The starting design was a 74-residue helical minibinder, set against a bacterial protein containing an EF-Tu/EF1A C-terminal domain. Every binding verdict here, like every structure, comes from computation rather than experiment.

Target sequence: MFSFTDNLDIVDNKPIVVLAKIAMAPTDKGGRIGPFTKGLRPNHNFGSEEDRIFYIGQIEVPESEWVYPGETRELSITFLNARGLAEMLTPGRTWRIQEGPKLIGTGTVIAIE

Starting binder: SMSREEQLEFAKEKLEELDSMSEHKIFNLLVGLVLVDSPEMPIREILEMVKKMTFEERIEYARELLKKRIKELQ

A model of the two together, with the target as the first chain:
Amino acid sequence: MFSFTDNLDIVDNKPIVVLAKIAMAPTDKGGRIGPFTKGLRPNHNFGSEEDRIFYIGQIEVPESEWVYPGETRELSITFLNARGLAEMLTPGRTWRIQEGPKLIGTGTVIAIE
Amino acid sequence: SMSREEQLEFAKEKLEELDSMSEHKIFNLLVGLVLVDSPEMPIREILEMVKKMTFEERIEYARELLKKRIKELQ
């Protein structure tokens, strides 16, 4: 669930869109129980488990498709352009994708769109 | 990642601060409030909606959403 402690210091009302490799954790390794489709806005942690740096981003899933635990997909992410984020979004950068404390997957930047 | 009590306290604080907040802070707060209130609304749609509002409209809508959130959390 979104929290007001996420980074909402938006510095540009134009979002940042990236193409990323999204690797979903398998359910039996702590990932989501079920799949997701369009509109998922998990916590995008560009820090560590201990020193979290959360940014808000929507994982874009094509119409009528679902992304399952254990699956790896190339998907676009629409991020709110908050202070500090643009500098970290470079090809090859990885980050943790969480729902609260639960690590549901990882992302790796392929390209900035 | 905030407890229910922390969320309630935050919302009450922002409601009290609302009329003294800068335009930039109002924009950011309102985007956050709409994200919570409309979890299925795409980010681009939220940004376009808020961008089209006047400063006064943003204040009034933020007030509405803060009051709604406080009722939900009590």

The binder's second helix lay along the target's N-terminal stretch. There its Phe27 met Asn13, Asn28 hydrogen-bonded to the backbone of Leu8, Val31 touched Ile10 and Leu80, and Leu33 and Val36 met Phe4 and Phe2, respectively. Binder residues Leu35, Ser38, Pro39 and Met41 offered backbone hydrogen bonds to the target's Arg41. From the third helix, Ile43 nestled among the target's Arg41, Gly57, Gln58, Thr78 and Leu80, with Arg44 and Leu47 beside the target's Pro15.

The first step, L35Y/I43N/R44Y, was predicted to bind far less tightly than the start. The variant could not be placed reliably on the target, so only the old contacts offer clues. The binder's Leu35 had rested against the target's Arg41 and Ile56, and tyrosine may have been too bulky there, while asparagine put a polar amide where Ile43 had buried hydrocarbon.

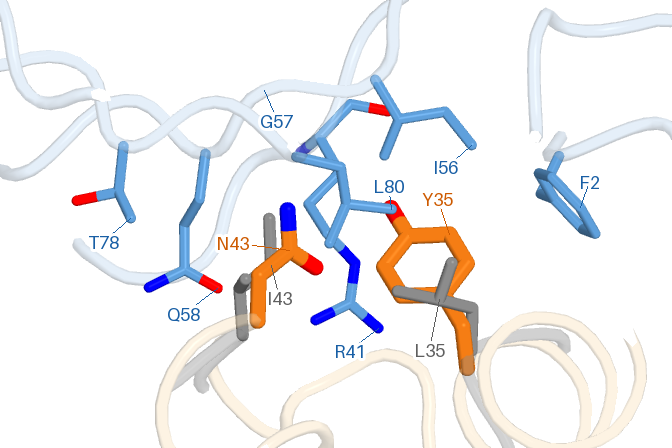
I43N and L35Y laid onto the earlier pose near the target's Arg41, Ile56, Gln58 and Leu80, with old side chains gray, new ones orange and target residues blue. Dashes in these pictures mark polar contacts in a single prediction; the text follows the consensus of the predictions, so the two can differ.

In silico, the affinity of V31A/L33V/E40L fell steeply from that of the start, still the best design so far. No dependable pose emerged. Alanine would have less reach toward the target's Ile10 and Leu80 than Val31 had, a plausible cost. The binder's Leu33 was shortened too, while Glu40 had only grazed the target's Arg41.

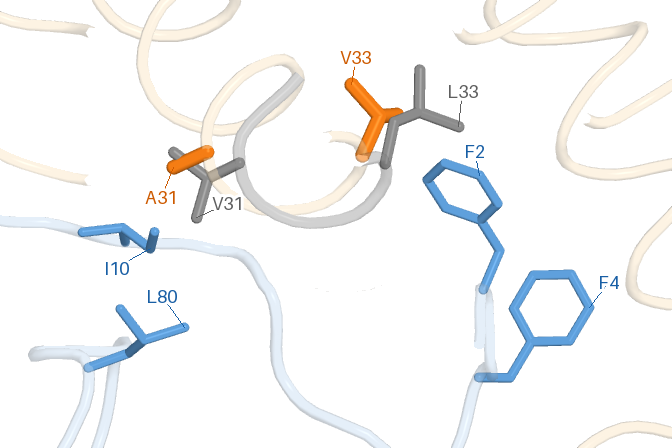
V31A and L33V with the target's Phe2, Phe4, Ile10 and Leu80.

Relative to the start, N28L/S38D/I43W was predicted to bind much worse. Its position on the target was uncertain. Leucine cannot make the side-chain hydrogen bond that Asn28 gave the target's Leu8 backbone, and tryptophan may have overfilled the space Ile43 occupied.

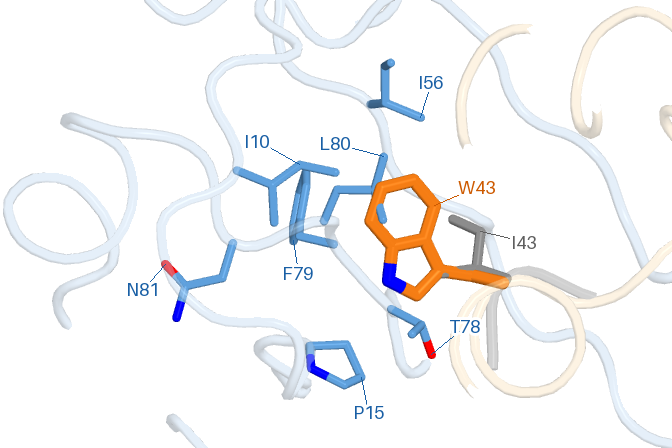
I43W laid onto the earlier pose near the target's Ile56, Thr78 and Leu80.

For N28Q/L33A/M41Y, predicted binding worsened. Gln28 kept the bond to the target's Leu8 backbone and added one to Asp9, but no longer sat snugly against Leu8 and Ile10. Ala33 met the target's Phe2 instead of Phe4, Tyr41 preserved the backbone bond to Arg41, and the binder's Phe27 picked up Ile10. The new contacts apparently did not repay the lost fit.

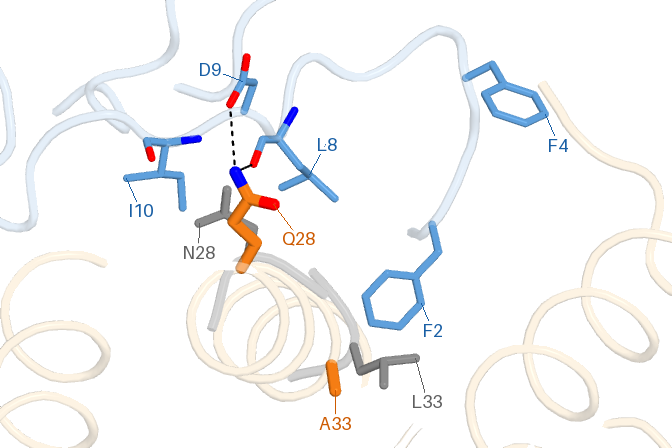
N28Q and L33A with the target's Phe2, Phe4, Leu8, Asp9 and Ile10.

What L33M/L35A/S38G produced was much weaker modelled binding. There was no trustworthy pose to inspect. Alanine removed most of the side chain that had covered the target's Arg41 and Ile56, and glycine may have loosened the binder loop facing Arg41.

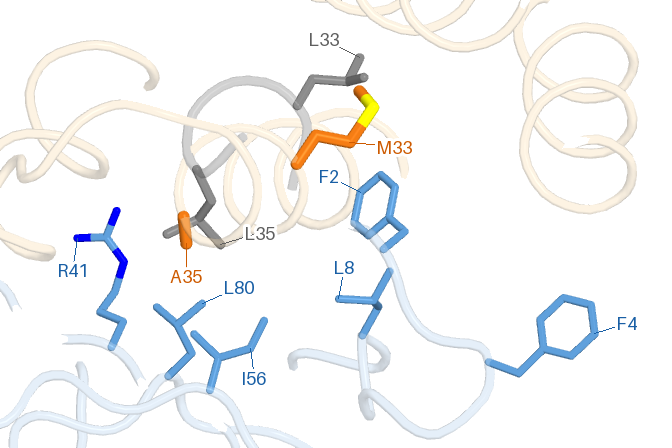
L35A and L33M with the target's Phe4, Arg41 and Ile56.

The L33I/L47A/K51A variant was expected to hold the target far less tightly than the start. It too lacked a reliable placement. The binder's Leu47 had bridged the target's Pro15 and Leu80, which alanine would struggle to do, whereas Lys51 had merely brushed Asn13.

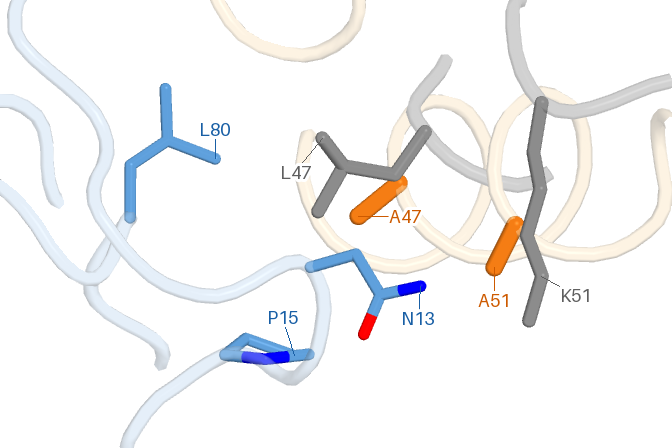
L47A and K51A with the target's Asn13, Pro15 and Leu80.

With S1T/P39F/L47Q, computed affinity declined sharply. The complex was too uncertain to read. Glutamine brought a polar tip to the nonpolar Pro15 and Leu80 patch on the target, and replacing Pro39 removed a constraint from the binder's loop. Either could have mattered more than the change at the lightly engaged Ser1.

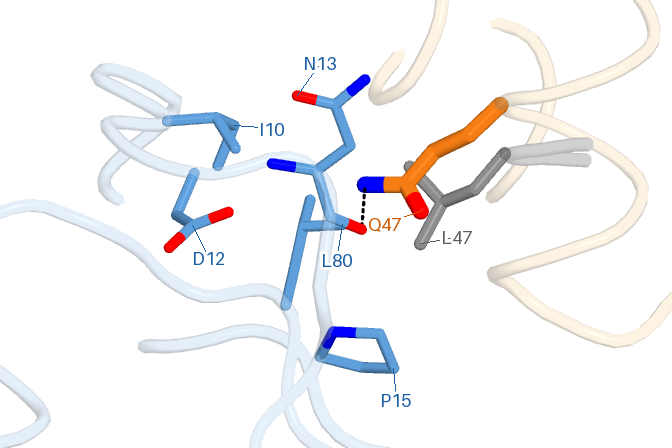
L47Q with the target's Ile10, Pro15 and Leu80.

Compared with the start, N28Y/L35V/P39E was expected to bind far worse. It found no convincing pose. A tyrosine ring is a poor stand-in for Asn28's compact amide against the target's backbone, and valine has less reach than Leu35 toward the target's Ile56.

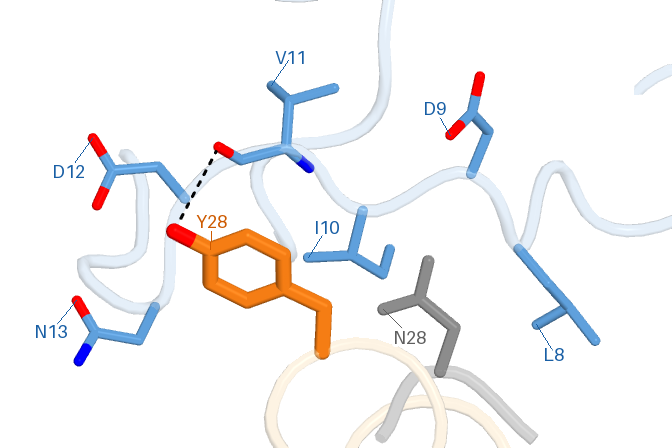
N28Y with the target's Leu8, Asp9 and Ile10.

For F10Y/G32W/I43D, the prediction was a large loss of binding. Without a settled pose, two suspects stood out. Aspartate put a charge in Ile43's sheltered site, and tryptophan added great bulk where Gly32 had skimmed the target's Phe2, Phe4 and Leu8. The binder's Phe10 had made no lasting contact.

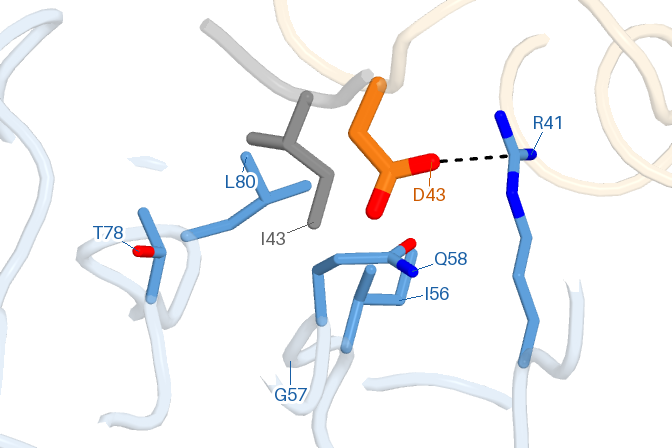
I43D with the target's Arg41, Gln58, Thr78 and Leu80.

F27Y/K51G/R69L produced tighter predicted binding and became the best design so far. Tyr27 lay against the target's Ile10, where Phe27 had met Asn13, perhaps giving the ring a better nonpolar partner. Gly51 and Leu69 made no lasting contact, replacing positive side chains that had only grazed the target. In this design, the binder's His24 bonded to Asp9, Asn28 bonded to the backbones of Leu8 and Ile10, and Phe10 reached Phe4. No single mutation could be credited, and all three were carried forward.

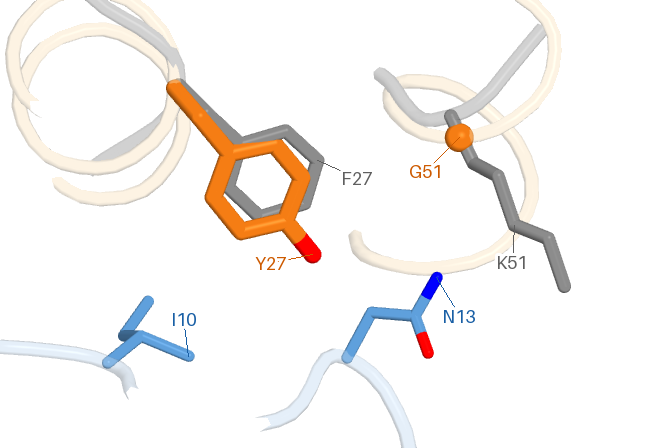
F27Y and K51G with the target's Ile10 and Asn13.

The N28L/V31I/M41Y variant was expected to bind much less tightly than this new best design. It could not be positioned with confidence. Leucine again removed Asn28's bonds to the target's backbone, and isoleucine may have crowded Val31's place between the target's Ile10 and Leu80.

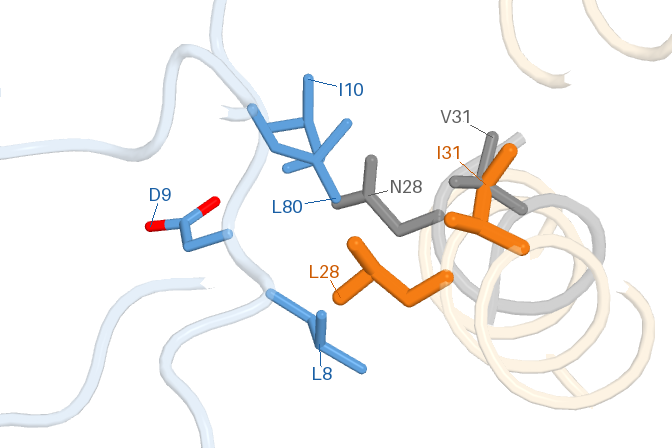
N28L and V31I with the target's Leu8, Ile10 and Leu80.

In silico, H24F/S38D/I43V lost a great deal of affinity. No clear pose survived. Phenylalanine could not reproduce His24's hydrogen bond to the target's Asp9, and valine, one carbon short of Ile43, may have underfilled the site by the target's Thr78 and Leu80.

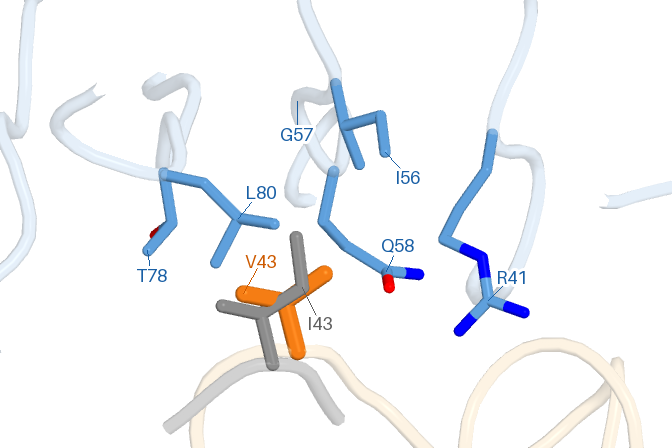
I43V with the target's Arg41, Gln58, Thr78 and Leu80.

Relative to the best design so far, P39D/M41N/P42Q was predicted to bind much worse. Its placement was unresolved. An acid near the target's Arg41 might sound attractive, but this binder loop had engaged the arginine through its backbone. Removing both prolines may have cost it the necessary shape.

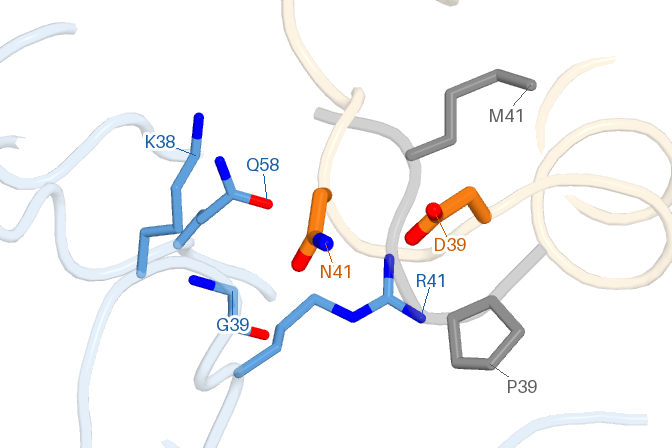
M41N and P39D with the target's Gly39, Arg41 and Gln58.

For F10Y/L35D/V36I, modelled binding worsened greatly. Again the pose was unreliable. Aspartate gave up Leu35's nonpolar contact with the target's Arg41 and Ile56, a likely penalty, while the other mutations enlarged side chains already touching the target's Phe4 and Phe2.

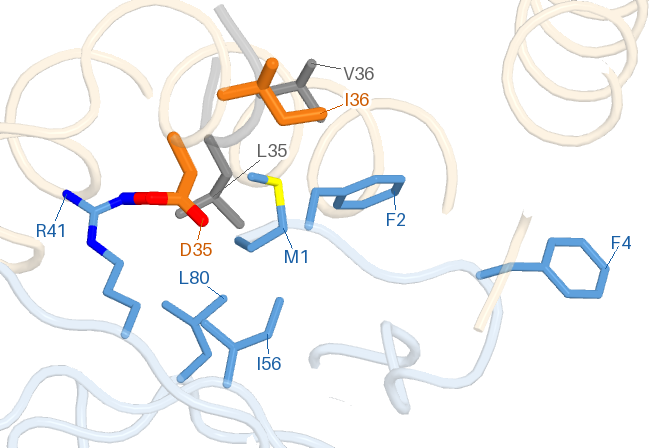
L35D and V36I with the target's Phe2, Arg41 and Ile56.

What G32L/V36Y/I43D produced was far weaker predicted binding. The model offered no firm arrangement. Charge returned to the binder's position 43, and larger side chains at 32 and 36 may have left too little room for the target's Phe2.

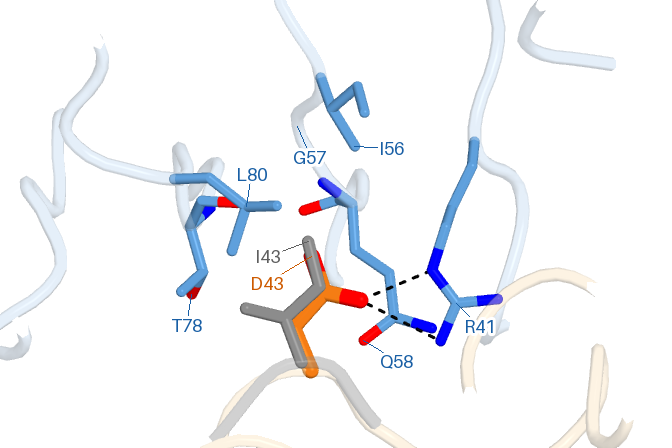
I43D with the target's Ile56, Gln58, Thr78 and Leu80.

The F10V/K25R/L33I variant was expected to bind far more tightly, and it became the best design so far. Val10 kept the contact with the target's Phe4, and the binder's Ala11 joined it, suggesting that the smaller side chain let Phe4 settle against the first helix. Asn28 traded its bond to the target's Leu8 backbone for one to Asp9's, while resting against Leu8. Neither Arg25 nor Ile33 made steady contact, so any contribution from them was probably indirect. All three were kept, including L33I, which had earlier been part of a losing set.

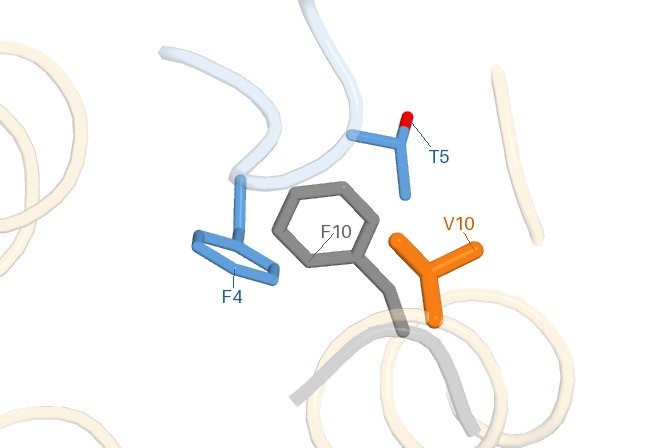
F10V with the target's Phe4 and Thr5.

With V36A/M41Y/I43L, computed affinity dropped far below the best design so far. Ala36 lost the target's Phe2 and only brushed Phe4. Leu43 retained Gln58, Thr78 and Leu80 on the target but let go of Arg41 and Gly57, suggesting that branching matters as well as size. Tyr41 kept its backbone bond, while the binder's His24 lost its bond to Asp9.

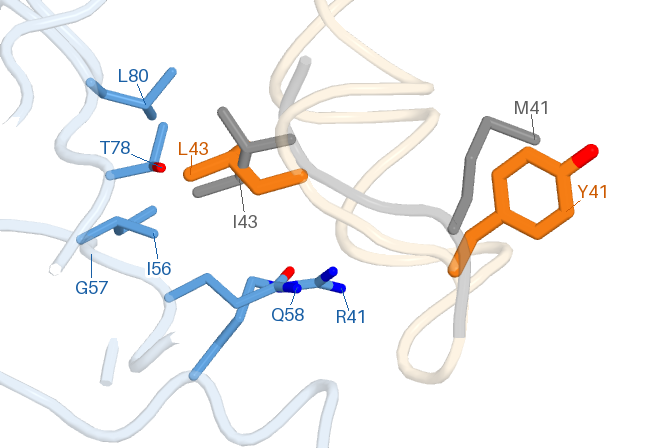
I43L and M41Y with the target's Arg41, Gly57, Gln58 and Leu80.

Against the best design so far, P39E/P42T/L69Y was predicted to bind worse. The binder's Glu39 and Ser38 no longer made backbone bonds to the target's Arg41, consistent with a loop that relied on its prolines. Leu69 had by now come to rest on the target's Phe4, but Tyr69 met Phe2 instead. Thr42 gained closer contact with the target's Gln58, and Arg44 bonded to Thr78, apparently without making up the difference.

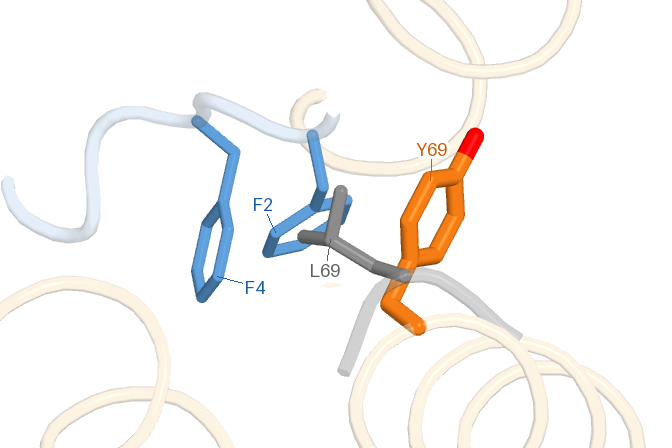
L69Y with the target's Phe2 and Phe4.

The best design overall carried F10V/K25R/F27Y/L33I/K51G/R69L. It had a confidently modelled interface and was predicted to bind far better than the start.

Final binder: SMSREEQLEVAKEKLEELDSMSEHRIYNLLVGIVLVDSPEMPIREILEMVGKMTFEERIEYARELLKKLIKELQ

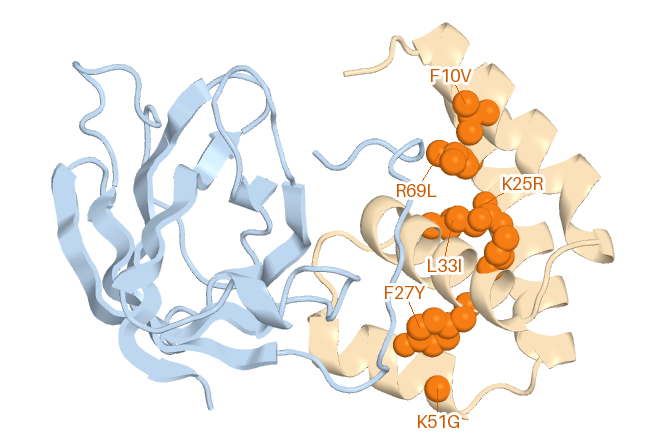
The whole final complex, with the target pale blue, the binder pale orange and side chains that differ from the start as orange spheres.

Because mutations always came in groups, the lessons about single positions are inferences. The predictions favor a binder that keeps Ile43 against the target's strands, supported by Leu35 at Ile56, Val31 between Ile10 and Leu80, and Leu47 between Pro15 and Leu80. These sites seem to need nonpolar side chains of the right shape, since every variant altering one fared far worse, even with conservative swaps.

Along the target's N-terminal stretch, the predictions favor Asn28's short amide for bonding to the backbone, His24 for Asp9, and Tyr27 lying against Ile10 while bonding to Asn13. The target's Phe4 appears best served by a cradle of the binder's Val10, Ala11, Lys14, Leu66 and Leu69, with Val36 covering Phe2. For the target's Arg41, they favor backbone hydrogen bonds from a loop that keeps its prolines. They disfavor acids in that loop, polar or charged groups at binder positions 35, 43 and 47, and added bulk at 28 and 32.